User: Which surface of the Spirochaetota asymmetrical bis(5'-nucleosyl)-tetraphosphatase does this minibinder cover?

Target: MSPDRSYGAVVYQSGPQSGERLYLLVYHLSGGHWDHPKGHPEPGETHEETAVREILEETGVPVTLWKDFFTEAQWIKPDGRLKITGYFIGKAESPRISIQCPDHEILEAKWLPYPDARKLITHEAGKDVLDKAEKFISGRQFNT

Starting binder: QEEDEDDDAFEHTYRMLLRILERMLERYDRKHPDDEERRARYRAFFLRQIEVLEEIREARRARR

Modelled complex:
Amino acid sequence: MSPDRSYGAVVYQSGPQSGERLYLLVYHLSGGHWDHPKGHPEPGETHEETAVREILEETGVPVTLWKDFFTEAQWIKPDGRLKITGYFIGKAESPRISIQCPDHEILEAKWLPYPDARKLITHEAGKDVLDKAEKFISGRQFNT
Amino acid sequence: QEEDEDDDAFEHTYRMLLRILERMLERYDRKHPDDEERRARYRAFFLRQIEVLEEIREARRARR
């Protein structure tokens, strides 16, 4: 039985205040949960293409992915399949959210500072991914 | 060198997004052959994303 795979990213922008980062979260209507943007690959896509496409479809936000961060979260779905979601870090190229693809079940998207984003994310796996990304981004910015 | 790499990363993203938009438009045309209004709304959404990308690209050029 092959795993159920999705790809997405921890998407961030620099906030208007010095040093603050804002993270992009989406609310999935069908599951009733807040999470990072993500979704299933289409035929012929690389993992990076899947992530960038899903973020664009769900939120209208174009992103540039970091080349040196990728982490996975996994769990067993109720049907017994292994679910594996891969996460990049994506820098938003524009802050503008546009939820206009009617075929997607995204009701809402928000930009939030790290503590608020962490609190809003429904599942522990999504919080863990956010924590890893926050640490990685902070370490890189400090060393530059 | 870091500036060159950042511009290369953005250019790669720009080209990736254009390919993605093309494939999405083709998919929507096949999925909704009898719903021209829906296809037009979807096309407008994707063309708007191209406009946003071009604005970003132009702003980056202006900052050089």
């Amino acid at each position: 039985m092959s795993p159920d795979r999705s790809y997405g990213a921890v998407v961030y922008q620099s906030g208007p205040q010095s040093g603050e980062r804002l993270y992009l979260l989406v609310y999935h209507l069908s599951g009733g949960h807040w999470d990072h943007p993500k979704g299933h690959p289409e035929p012929g896509e690389t993992h990076e293409e899947t992530a960038v496409r899903e973020i664009l479809e769900e939120t209208g936000v174009p992103v540039t992915l970091w080349k040196d961060f990728f982490t996975e979260a996994q769990w067993i779905k109720p049907d017994g399949r292994l679910k594996i979601t891969g996460y990049f870090i994506g820098k938003a190229e524009s802050p503008r959210i546009s939820i206009q693809c009617p075929d997607h079940e995204i009701l809402e998207a928000k930009w939030l500072p790290y503590p608020d984003a962490r609190k809003l994310i429904t599942h522990e796996a999504g919080k863990d991914v956010l924590d890893k990304a926050e640490k990685f981004i902070s370490g890189r910015q400090f060393n530059t | 060198q870091e500036e060159d790499e950042d511009d290369d990363a953005f250019e790669h993203t720009y080209r990736m997004l254009l390919r993605i938009l093309e494939r999405m438009l083709e998919r929507y045309d096949r999925k909704h052959p009898d719903d021209e209004e829906r296809r037009a709304r979807y096309r407008a959404f994707f063309l708007r994303q191209i406009e946003v990308l071009e604005e970003i690209r132009e702003a980056r050029r202006a900052r050089r």

Expert: Its two helices cover the target helix bearing V52 and L56, the strand around T64, and the stretch from E93 to D103. All structures and binding effects here are computed, not measured.

User: Binder M16, in the first helix, rests against target E49 and V52. Would M16I loosen the predicted grip?

Expert: Yes, it would. Isoleucine only grazes E49, and two salt bridges to target D103 disappear. The branched side chain probably lacks methionine's reach.

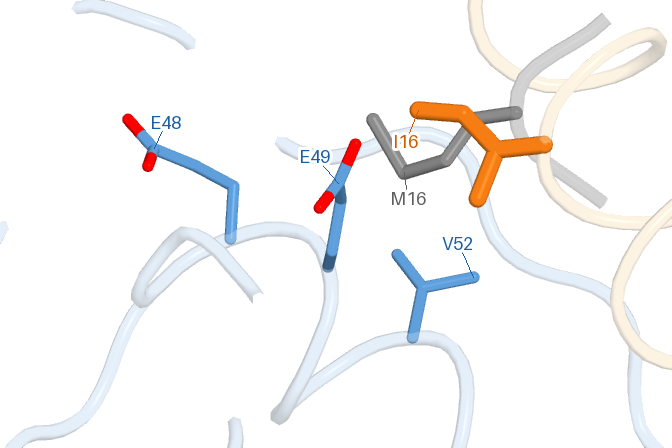
M16I near target E48, E49 and V52, with the old side chain gray, the new orange and the target blue. Here and below, any dashes link polar atoms that lie close in one sampled model; the text counts only contacts that most of the models share.

User: The binder's own V52, in the second helix, skims target S94. Is V52F predicted to be beneficial, detrimental or neutral?

Expert: Neutral. The ring meets target P62, S94 and R96, but binder Y42 and Q49 lose contacts, perhaps cancelling the gain.

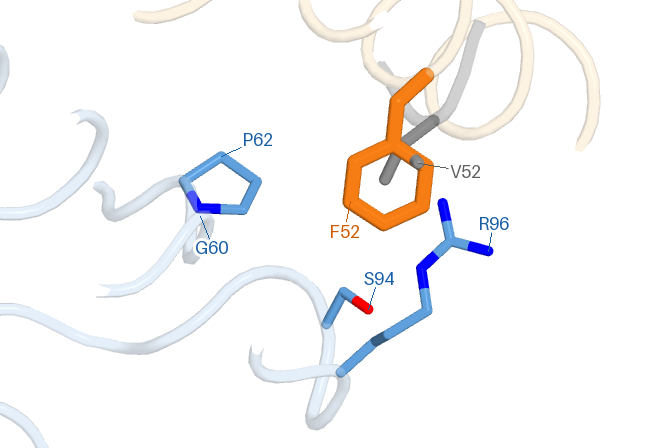
V52F beside target P62, S94 and R96.

User: Binder loop residue H32 hydrogen-bonds to target D103, and second-helix F45 contacts target G60, Q100 and C101. Does H32Y with F45W hold tighter?

Expert: In the prediction, yes, and both enter the baseline. Tyrosine hardly reaches D103, while tryptophan keeps G60 and Q100 and hydrogen-bonds to target S98. Its ring NH may help, but neither mutation is isolated.

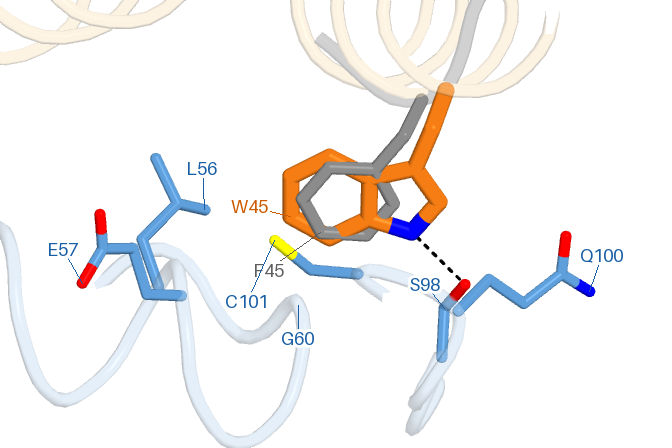
F45W near target G60, S98 and Q100.

User: Binder L17, in the first helix, lies against target V52 and P62. Would L17Q weaken the hold?

Expert: No, the predicted hold tightens, so Q17 joins the baseline. Glutamine contacts target V52 and L56 and hydrogen-bonds to the V63 backbone, while binder T13 gains a bond to the target's L65 backbone. The amide likely satisfies a strand edge that leucine cannot.

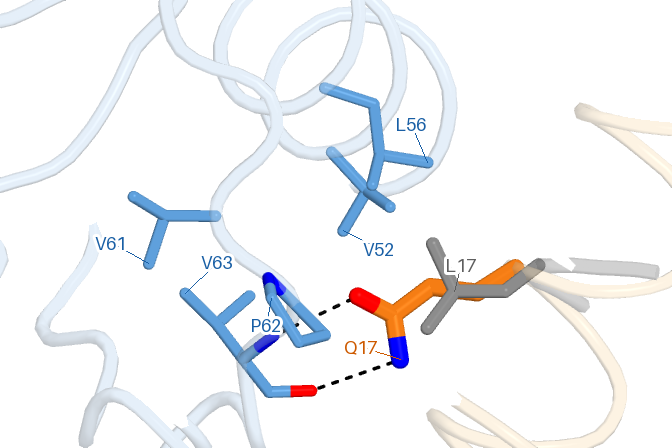
L17Q among target V52, L56 and V63.

User: Binder A9, early in that helix, brushes target T64, L65 and K67. Which label suits A9E?

Expert: Neutral, as modelled. Glutamate bonds to the target's K67 backbone and forms a salt bridge with R140, but repulsion from target D68 may offset this.

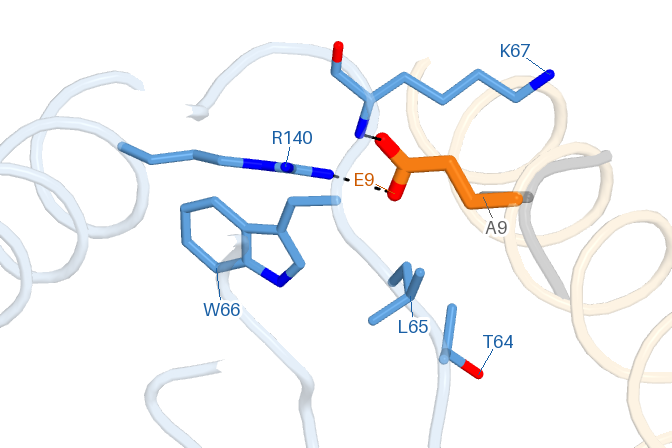
A9E near target K67 and R140.

User: Binder Y32 now hydrogen-bonds to target D103, and W45 to S98. Does Y32R with W45F grip harder?

Expert: Seemingly not; the predicted grip loosens. Arginine finds no stable partner, and phenylalanine touches target S98 and Q100 without a hydrogen bond. Either loss could be responsible.

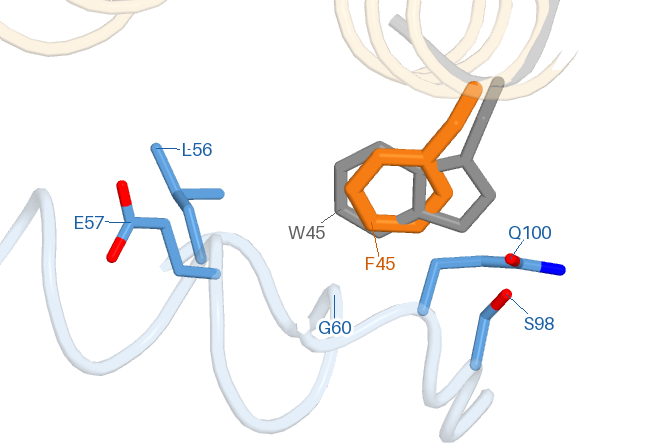
W45F near target S98 and Q100.

User: Binder L53, in the second helix, just reaches target P62. Would L53F cost grip?

Expert: Yes, predicted binding weakens. The ring settles against P62 and binder Q17 gains contact with target V63, so the contacts don't explain it.

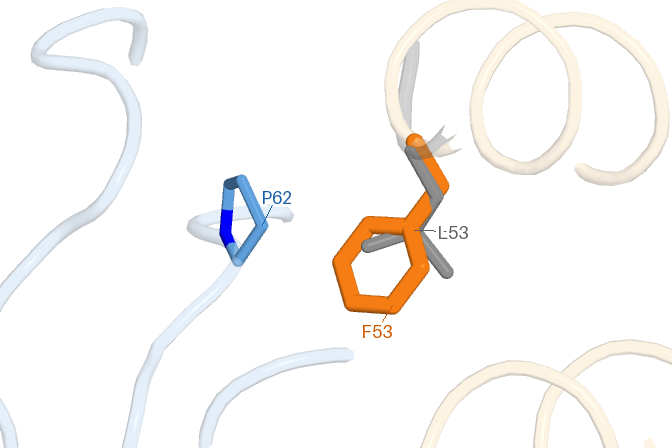
L53F beside target P62.

User: In the binder's first helix, L21 leans on target L56 and R27 forms a salt bridge with target E42. How does L21T with R27M rate?

Expert: Detrimental, by prediction. Threonine scarcely reaches L56, and methionine has no lasting partner. Lost hydrophobic cover or lost charge pairing could explain it.

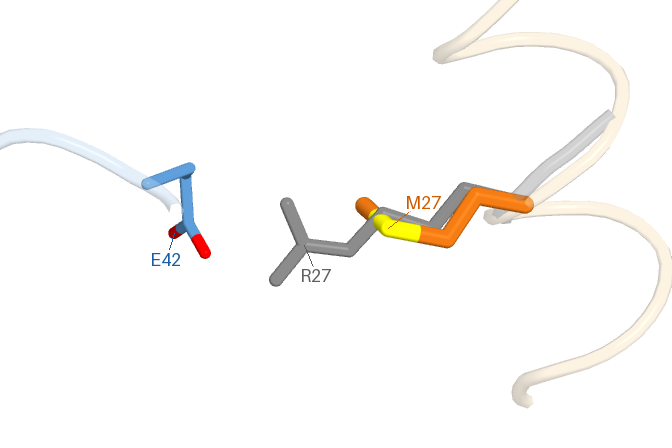
R27M near target E42.

User: Binder Q17 bonds to the target's V63 backbone, and W45 covers target G60 and Q100. Does Q17W with W45S hold more firmly?

Expert: No, the predicted hold is far weaker. W17 spreads over target L56, P62 to T64, and E93 but loses the backbone bond, while serine only hydrogen-bonds to Q100. Bulk at 17 and missing bulk at 45 are both suspects.

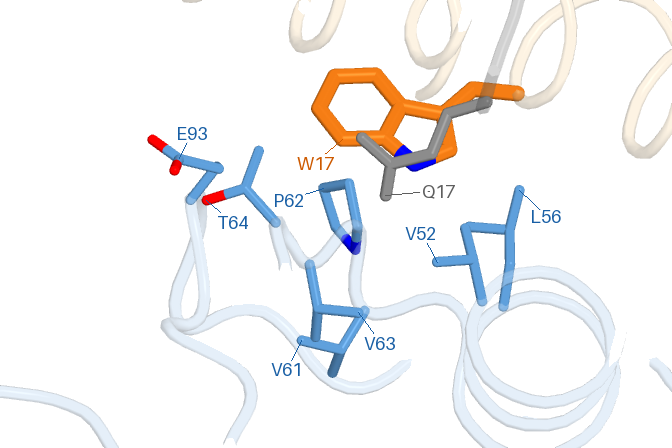
Q17W near target L56, P62, V63 and E93.

User: Binder R60, late in the second helix, grazes target E93. Would R60K loosen things?

Expert: Yes, the modelled grip loosens. Lysine forms a salt bridge with E93, but binder T13, I20 and I56 each lose a contact, which may outweigh an exposed charge pair.

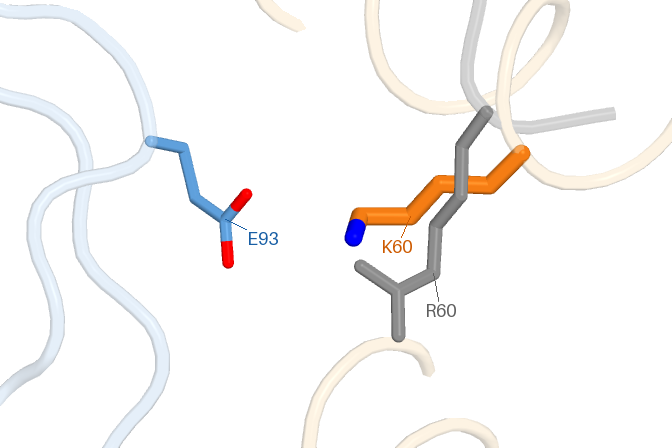
R60K beside target E93.

User: In the binder's first helix, F10 rests on target E93, and I20 on target E49, V52 and R53. What label fits F10M with I20P?

Expert: Strongly detrimental in the prediction, with no reliable placement of the binder to read contacts from. Proline plausibly disrupts the helix, though F10M could contribute.

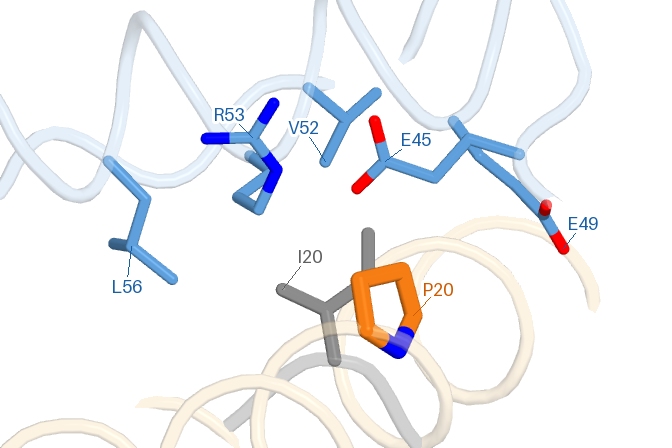
I20P with target E49, V52 and R53.

User: Binder R27 pairs with target E42. Does R27M alone hold tighter?

Expert: Seemingly not; predicted grip stays similar. Methionine makes no consistent contact, so the salt bridge looks dispensable, pointing to L21T as the problem in that earlier round.

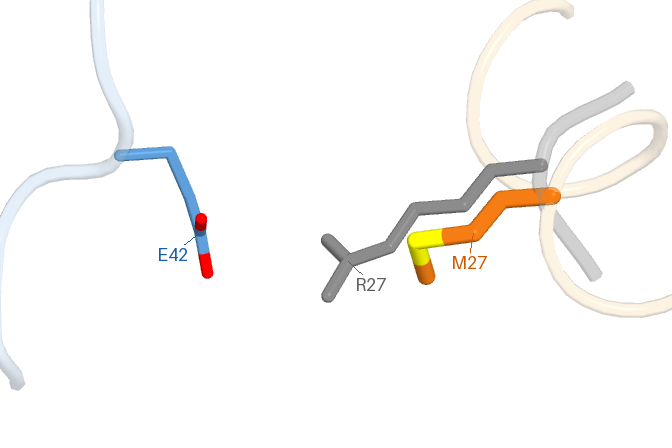
R27M and target E42.

User: Binder L21 contacts target L56, and second-helix R41 skims target Q100 and C101. Would L21Q with R41G lose grip?

Expert: Yes, it is predicted to. Glutamine only brushes L56, and glycine loses touch with the target. This again suggests that 21 needs a hydrophobic side chain, although glycine may also destabilize its helix.

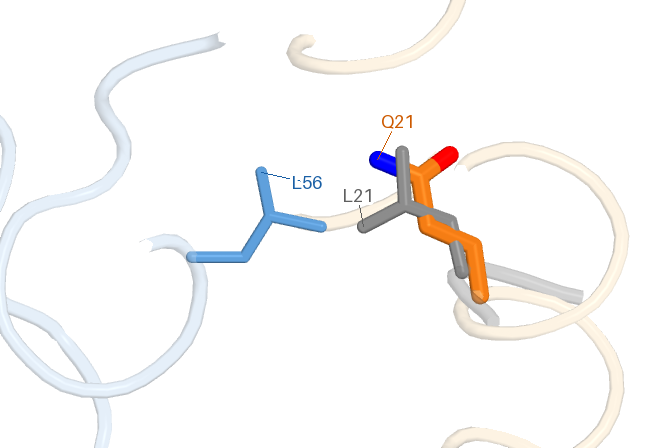
L21Q beside target L56.

User: Binder M24, in the first helix, lies against target E57. Is M24Q beneficial, detrimental or neutral?

Expert: Beneficial, as computed, and it enters the baseline. Glutamine rests on target R53 and hydrogen-bonds to E57, while binder Y28 gains contact with target C101. An amide probably suits these charged neighbors better than methionine does.

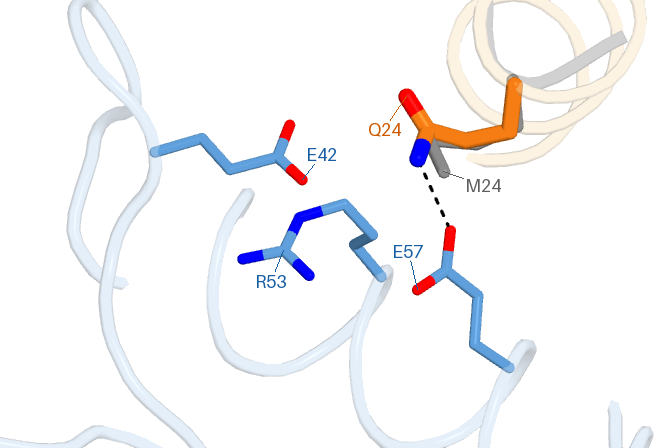
M24Q near target R53 and E57.

User: Binder I20 sits against target E49, V52 and R53. Does I20D hold tighter?

Expert: No, predicted binding is far weaker, and the binder's position becomes uncertain. Aspartate would probably bury a charge against V52, close to acidic E49.

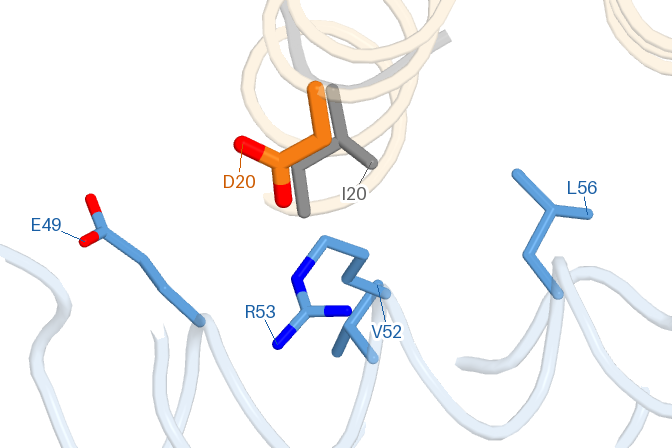
I20D with target E49, V52 and R53.

User: Binder A9 lightly touches target T64, L65 and K67, and binder V52 grazes target R96. Would A9E with V52F loosen the grip?

Expert: No, the predicted grip stays about the same. Glutamate again pairs with target R140 near D68, and phenylalanine meets target P62, S94 and R96. These peripheral contacts apparently add little, even together.

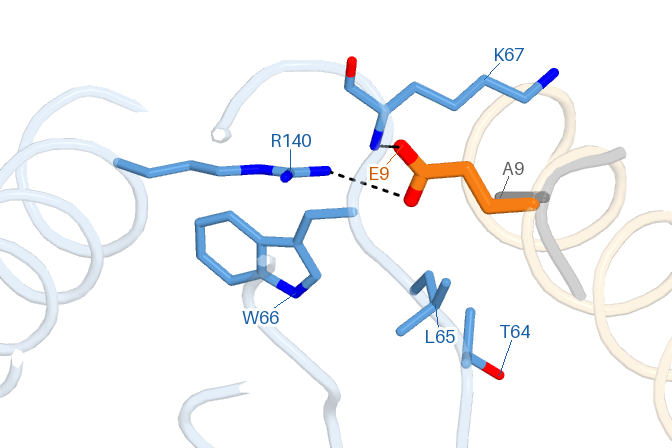
A9E beside target K67 and R140.

User: Binder A9 still skims that target strand, while loop residue P33 has no regular partner. How would you label A9E with P33A?

Expert: Neutral, in the model. Glutamate repeats its contacts, alanine stays off the target, and binder Y28 leaves target C101. This proline seems replaceable.

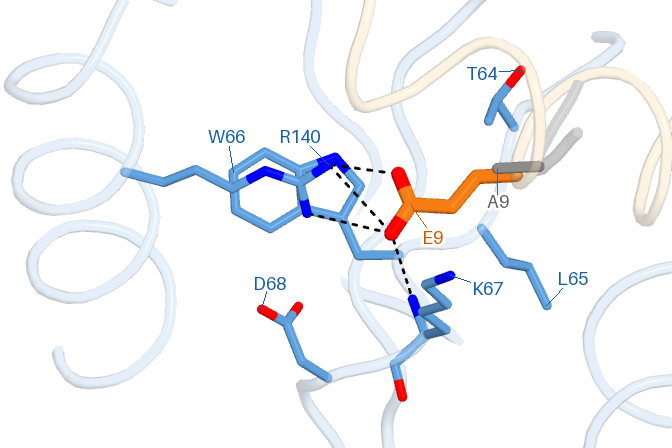
A9E near target K67, D68 and R140.

User: Binder D8, in the first helix, grazes target K67, and W45 contacts target G60, S98 and Q100. Does D8E with W45R bind more tightly?

Expert: Seemingly not; the predicted grip loosens. E8 still only grazes K67. Arginine keeps Q100 and bonds to the target's L56 and E57 backbone, but loses G60 and S98. Losing the ring is the likelier cause, though it is not isolated.

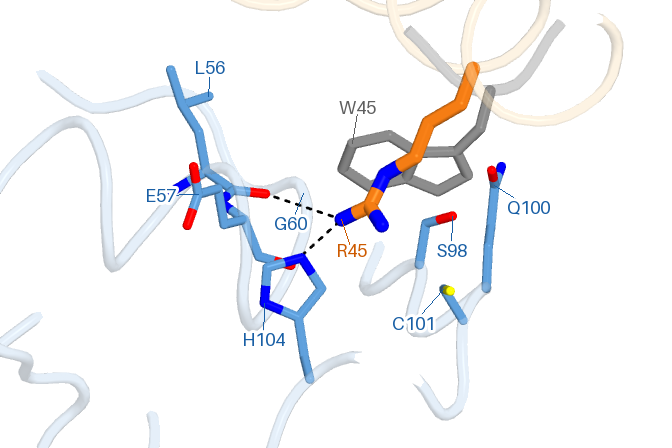
W45R near target L56, E57 and Q100.

User: Binder F10 rests on target E93. Would F10M alone lose grip?

Expert: Yes, the predicted loss is large. Methionine still touches E93, but binder T13 loses target V63 and L65, and M16 loses target E48. The ring may brace this end of the helix.

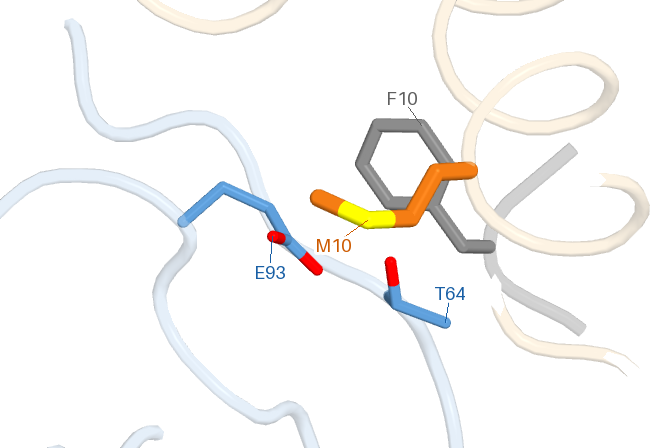
F10M near target T64 and E93.

User: Which design comes out best?

Expert: The baseline carrying L17Q, M24Q, H32Y and F45W, which is predicted to bind far better than the start, with a confidently modelled interface.

Final binder: QEEDEDDDAFEHTYRMQLRILERQLERYDRKYPDDEERRARYRAWFLRQIEVLEEIREARRARR

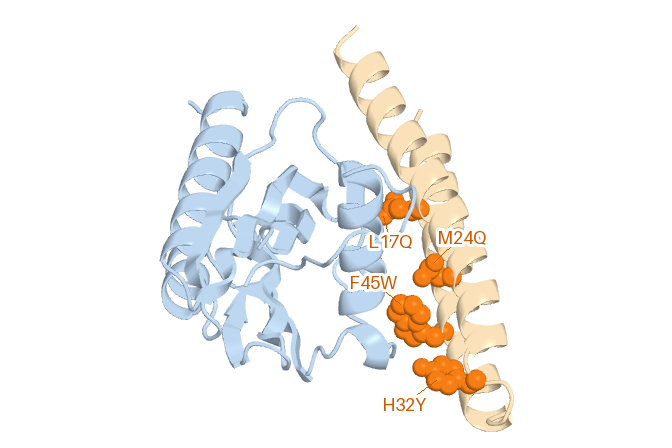
The final complex, with the target pale blue, the binder pale orange and the changed side chains as orange spheres.

User: What does this target want from a binder?

Expert: The predictions favor hydrophobic side chains at binder positions 16, 20 and 21, covering target V52 and L56, and phenylalanine at 10 against target E93. Beside these, they favor glutamine at 17 for the target's V63 backbone and at 24 for target E57. Tryptophan at 45, by target S98 and Q100, and tyrosine at 32, by target D103, are also favored, though neither is changed alone.

They disfavor aspartate and probably proline at 20, isoleucine at 16, methionine at 10, phenylalanine at 53, lysine at 60 and probably polar residues at 21. Peripheral salt bridges, such as those from binder positions 9 and 27, bring little predicted benefit.